# A minibinder against a Desulfobacterales monooxygenase

The target is an antibiotic biosynthesis monooxygenase from Desulfobacterales.

Target sequence: MGILIVKMNVLAEKRKEVWQTINSLTADIKKEQGCVDSGFFQNATDENEILYLTTWTDRNALEAYLKSVKFTVLLGIRSLLRKEPTINICEDESFCRRGGG

Starting binder sequence: PKVKLRRVGDYLFIILGENRYVFDLKKEEAPVYLFDEETKEAFLVSFRKENGEVVISVVKLPN

All structures and effects described here come from a structural model, so they are plausible predictions that no measurement has verified.

## The hydrophobic face and the binder's first strand

The first step combined F13Y and I15S in the binder's second strand, and predicted binding was reduced. F13 had rested against the target's I5, F41, L51 and L53, and the tyrosine no longer reached I5. The serine only grazed the target's F41, where I15 had made firm contact, and binder Y21 lost the target's A44. Both mutations brought a hydroxyl to a hydrophobic surface, which probably suited it poorly, but their effects could not be separated. The starting design was kept.

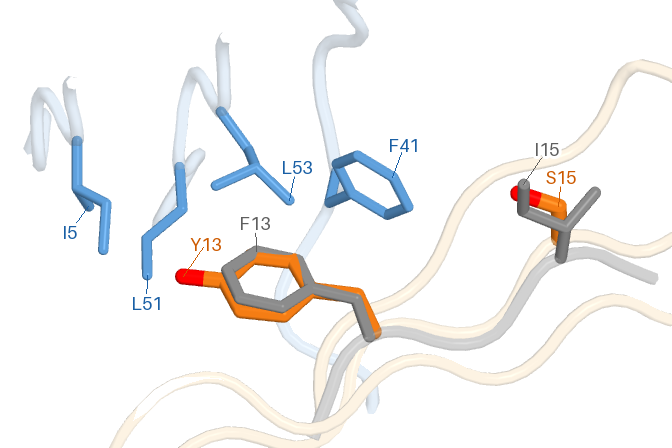
F13Y and I15S, with old side chains in gray, new ones in orange, and the target's I5, F41, L51 and L53 in blue. Dashes in these pictures mark polar contacts in a single prediction; some don't hold up in repeat predictions, and the text doesn't count them.

V8I, in the first strand, left predicted binding essentially unchanged. The valine had sat among the target's I3, I5, C90 and E93. Isoleucine traded C90 for L53, while binder F23 slipped away from the target's A44. The site appeared to accept a slightly larger aliphatic group without rewarding it, and valine stayed.

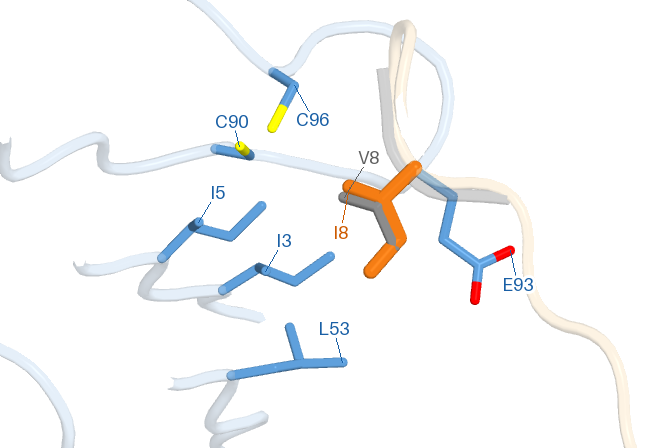
V8I among the target's I3, I5, L53, C90, E93 and C96.

With R6T, also in the first strand, the design ranked about the same. The arginine had formed a hydrogen bond to the target's T55 and a salt bridge with its E93, whereas the short threonine made no lasting contact. Those polar interactions seemed to add little, perhaps because water could satisfy the same groups. The mutation was not adopted.

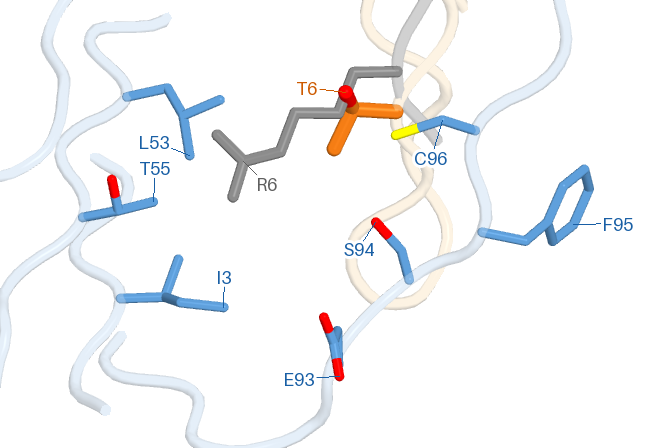
R6T near the target's I3, L53, T55 and E93 to C96.

Next came V8K, which ranked far worse. The model could no longer place the binder with confidence, so there were no new contacts to read. Since isoleucine had been tolerated here, the likely problem was putting a long, charged side chain against the target's I3 and I5, where it would have to give up water. V8 was retained.

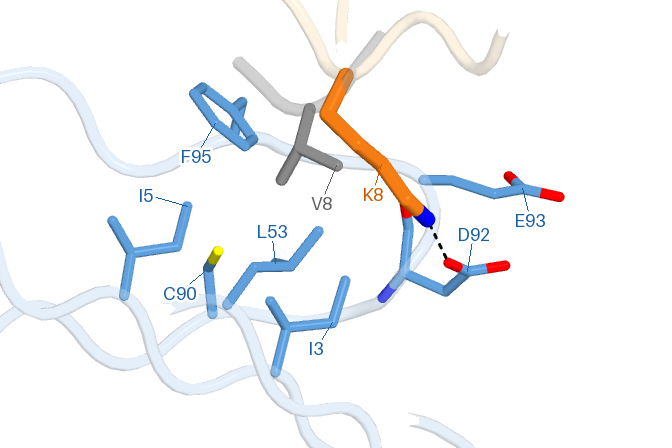
V8K with the target's I3, I5, L53, C90, D92, E93 and F95.

## The third strand and its surroundings

R20K, in the binder's third strand, made no real difference to predicted binding. Lysine lost the arginine's contact with the target's F40, but still lay against F41 and kept the backbone hydrogen bond with Q42. Both side chains have a long aliphatic stem that can cover an aromatic ring, which may explain their equivalence. Arginine remained.

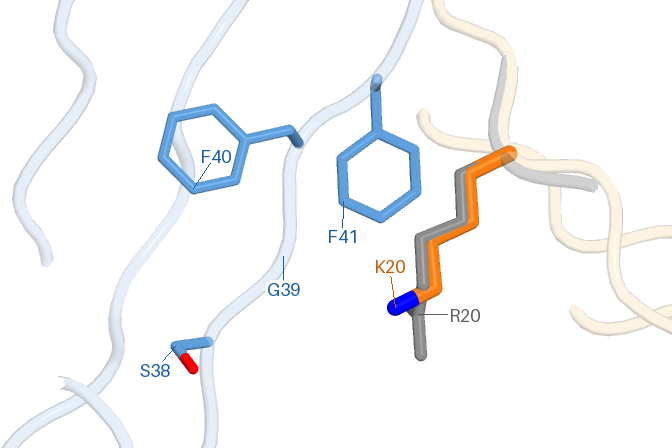
R20K beside the target's S38, G39, F40 and F41.

Pairing V8K with V22Q greatly reduced predicted binding, and again no reliable binding arrangement emerged. V22 had nestled against the target's F41, N43 and L51 while its backbone bonded to Q42 and A44. A polar glutamine might be awkward there, but V8K alone had already done comparable damage, so this step revealed nothing separate about position 22. Both mutations were dropped.

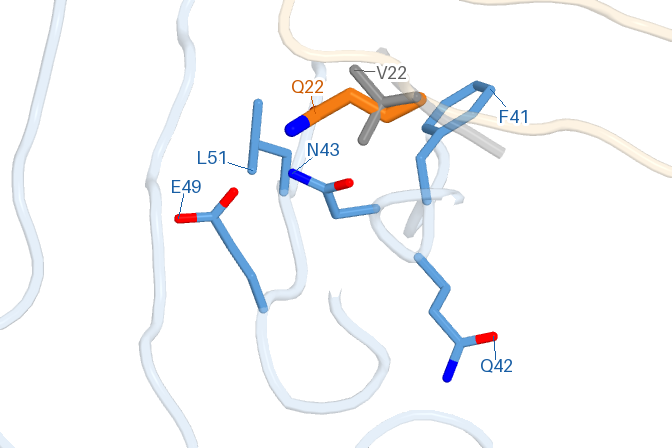
V22Q, with the variant laid onto the earlier design's pose, next to the target's F41, Q42, N43, E49 and L51.

Y21V, in the middle of the third strand, improved predicted binding. The tyrosine had leaned on the target's A44, whereas the valine only brushed F41 and Q42, and binder R20 lost the target's F40 as well. The contacts therefore did not explain the gain. Valine strongly favors a β conformation and may have steadied the strand between positions 20 and 22, whose backbones bonded to the target. This variant became the best design so far.

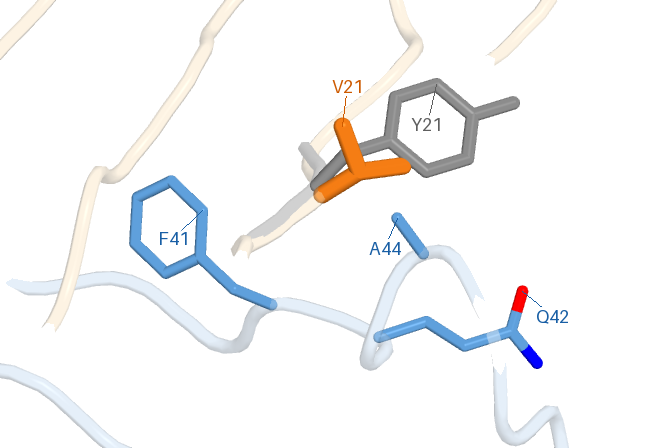
Y21V alongside the target's F41, Q42 and A44.

The following step, I56K in the sixth strand, ranked worse. Neither side chain held a steady contact with the target, although binder F23 lost its contact with the target's A44. Any cost was probably indirect, for instance through weaker packing within the binder once a hydrophobic residue became charged. I56 was kept.

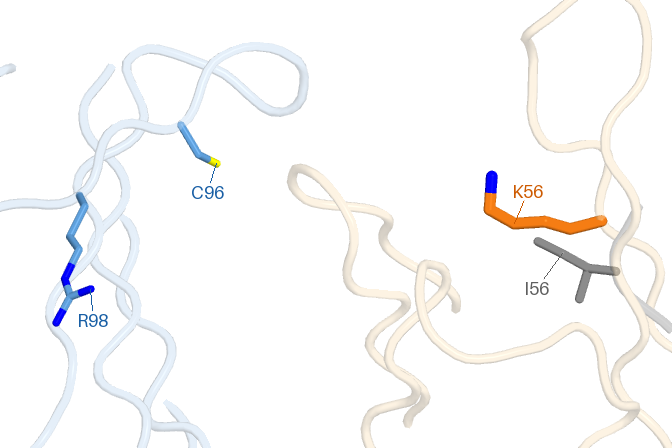
I56K with the target's C96 and R98.

Back in the third strand, V22I sharply reduced predicted binding. Isoleucine touched the same target residues as valine, F41, N43 and L51, and preserved the backbone bonds to Q42 and A44. Binder R20 even regained the target's F40. Nothing in these contacts accounted for the drop, though a snug site beside paired backbones may have had no room for an extra carbon. Valine was retained.

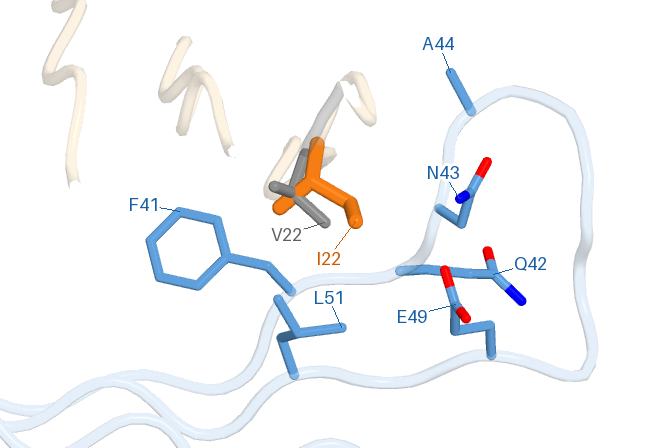
V22I against the target's F41, Q42, N43, A44, E49 and L51.

## Around the rim of the interface

Predicted binding was about the same after Y11H, in the second strand. Histidine rested on the target's L51 just as tyrosine had. A flat ring seemed sufficient at this position, with no evident need for the phenolic hydroxyl. The best design so far kept its tyrosine.

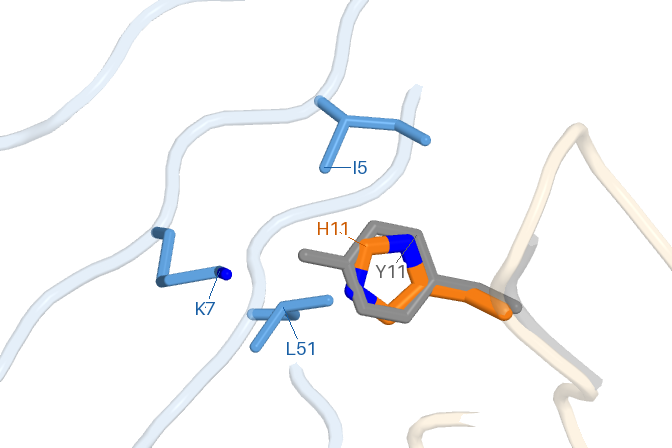
Y11H near the target's I5, K7 and L51.

R6Y ranked worse. In the best design so far, the first-strand arginine touched the target's T55 and hydrogen-bonded to it. Tyrosine moved the hydrogen bond to the target's D37 and lay against D37, L53 and T55, while binder R20 picked up the target's G39. The broader contact did not pay off. Given that threonine had been tolerated earlier, a bulky, rigid ring was a likelier cause than the loss of arginine, and the mutation was discarded.

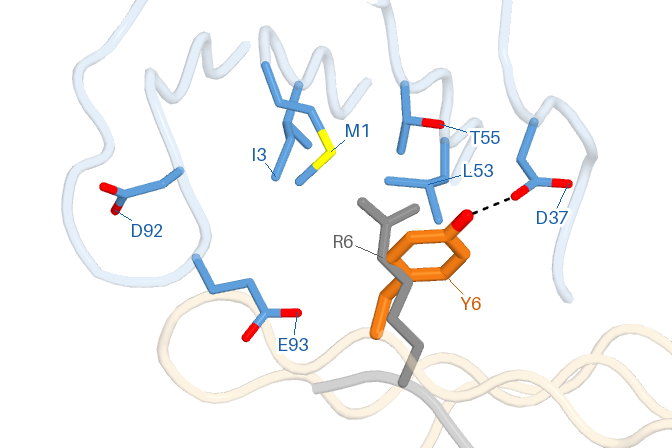
R6Y with the target's M1, I3, D37, L53, T55, D92 and E93.

I56M, in the sixth strand, also reduced predicted binding. Methionine made glancing contact with R98, G99 and G100 in the target's tail, where isoleucine had made none that lasted. Because methionine is hydrophobic, charge could not explain both results at position 56. The binder's own fold may have preferred a β-branched residue in this strand, and isoleucine stayed.

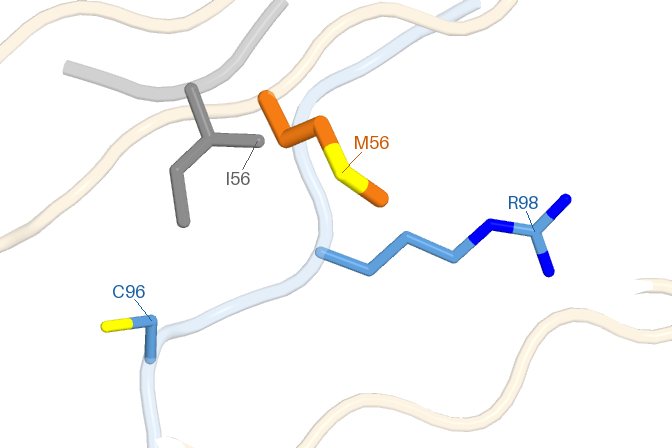
I56M near the target's C96 and R98.

With R20P, the design ranked far worse. The modelled proline still met the target's F41 and kept a backbone hydrogen bond with Q42, so the contacts gave no explanation. Proline lacks an amide hydrogen and restricts the backbone, and it plausibly strained the third strand in a way that the tolerated lysine had not. R20 was kept.

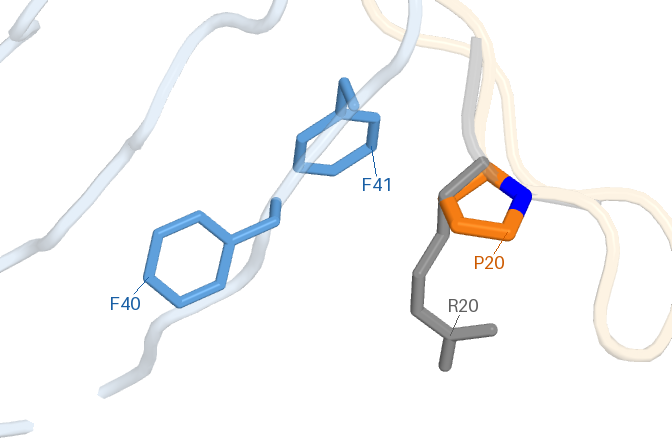
R20P beside the target's F40 and F41.

## The binder's loops

Two loop mutations, G9R and K27E, together improved predicted binding. Neither position had a steady target contact in the best design so far. R9 now made a backbone hydrogen bond with the target's E93, as G9 had in the starting design, and leaned on C96. E27 formed a hydrogen bond to the target's T45, though it also came near the like-charged E49, and binder V8 lost the target's C90. The two new anchors may have outweighed those costs, but neither mutation was tested alone. Both were carried forward.

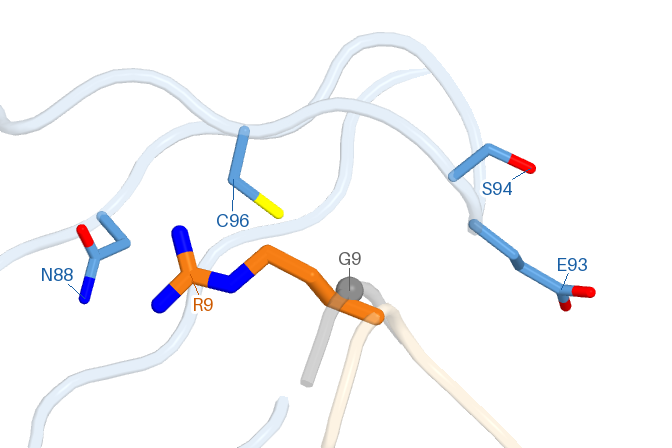
G9R with the target's N88, E93, S94 and C96.

The next step combined R7H in the first strand with R9Q in the adjoining loop, and predicted binding held level. R7 had only skimmed the target's E93, and histidine settled against C96. Glutamine gave up the E93 backbone bond and the C96 contact for a hydrogen bond to the target's N88 and contact with C90. Binder E27 also moved away from the target's E49. This end of the target seemed to offer several roughly equivalent arrangements, and both arginines were retained.

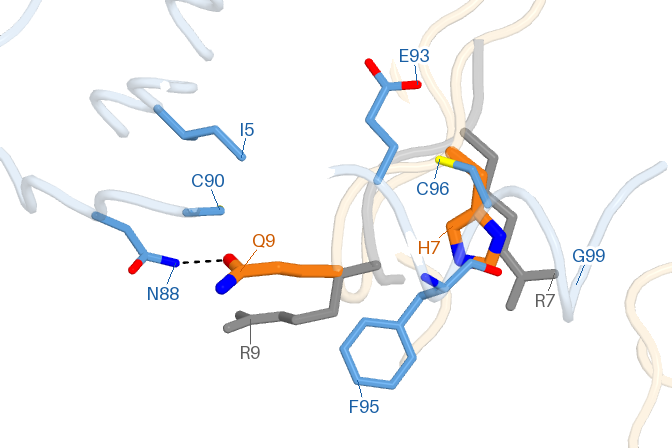
R7H and R9Q among the target's I5, N88, C90, E93, F95, C96 and G99.

## The center of the binder's sheet

V21Y restored the original tyrosine to the third strand and ranked far worse. Like valine, it only grazed the target's F41 and Q42, and it added a faint contact with A44. Elsewhere in the binder, R20 regained the target's F40, but R6 no longer rested on T55, and E27 lost its hydrogen bond to T45 while moving clear of E49. The ring may have shifted how the binder sat. Valine had now been preferred in two sequence backgrounds, and it stayed.

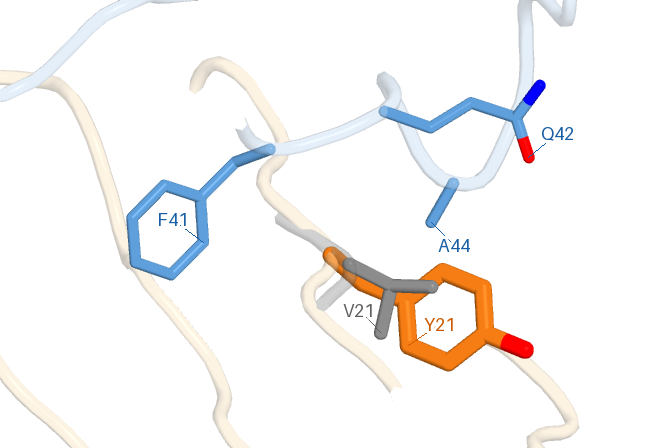
V21Y alongside the target's F41, Q42 and A44.

Predicted binding was improved by I14F, in the second strand. Both side chains made only marginal contact with the target's F41, and the changes appeared at other positions. Binder V8, R20 and V21 gained contact with the target's C90, F40 and A44, respectively, while binder R6, R9 and F23 stopped resting on T55, C96 and A44. Since neighboring side chains in a strand point in opposite directions, F14 probably faced the binder's interior and adjusted the sheet from behind. This became the best design so far.

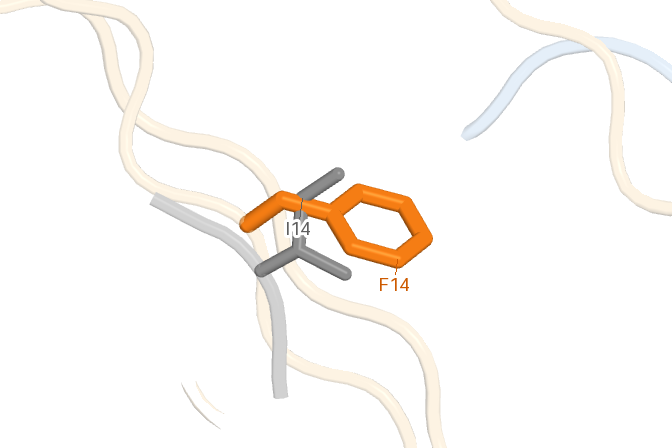
I14F, with no target residue close enough to be drawn.

L5F in the first strand, together with F13W in the second, greatly reduced predicted binding. Position 5 lost its slight contact with the target's C96. Tryptophan kept the target's F41 and L53 but missed I5 and L51, and binder V8 and R20 lost the target's C90 and F40. The larger ring may have fitted the hydrophobic face badly, although L5F could also have disturbed the binder. Neither mutation was kept.

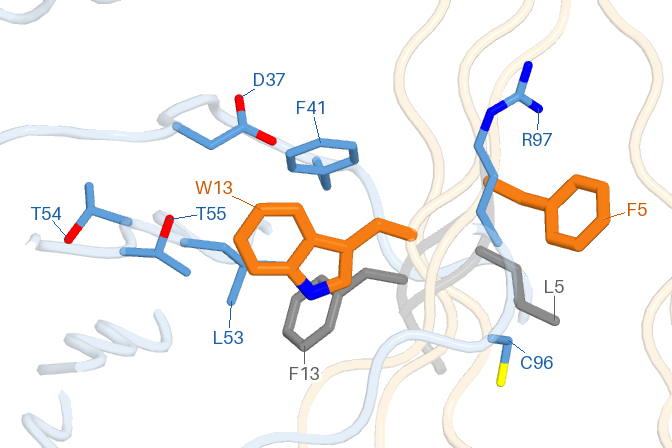
F13W and L5F with the target's D37, F41, L53, T54, T55, C96 and R97.

## What this target wants from a binder

The best design overall carried G9R, I14F, Y21V and K27E. It ranked far better than the starting design, and its interface was predicted with confidence.

Final binder sequence: PKVKLRRVRDYLFFILGENRVVFDLKEEEAPVYLFDEETKEAFLVSFRKENGEVVISVVKLPN

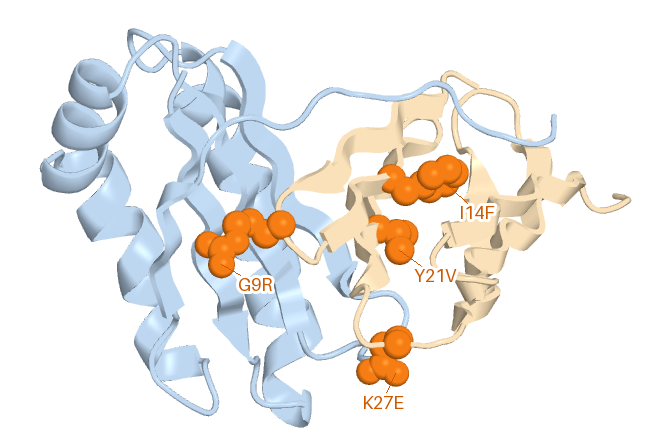
The whole final complex, with the target in pale blue, the binder in pale orange and the side chains that differ from the start as orange spheres.

The predictions favor a binder sheet that covers the target's hydrophobic I3, I5, F41, L51 and L53 and pairs its backbone with the target's Q42 and A44. On the binder, position 8 suits valine or isoleucine, and position 22 suits valine, with even isoleucine strongly disfavored. F13 spans the hydrophobic face and I15 covers the target's F41. Both are worth keeping, although they were only ever changed alongside another mutation. Position 20 accepts arginine or lysine, and position 11 accepts tyrosine or histidine.

Residues with little direct contact matter too: the predictions favor valine at binder position 21, phenylalanine at 14 and isoleucine at 56, probably for their support of the sheet. The polar rim is more permissive. The R9 and E27 pair is favored, but its contacts shifted, and in the final model these residues simply rested on the target's C90 and T45. Binder R6 bonded to the target's T55 and formed a salt bridge with D92, yet threonine had served about as well in the starting design.

The changes to avoid in the binder are lysine at 8, proline at 20, tyrosine at 6 or 21 and, more tentatively, polar or oversized side chains over the hydrophobic face. Additional contacts alone did not reliably improve predicted binding, and the favored designs combined a close hydrophobic fit with residues suited to β strands.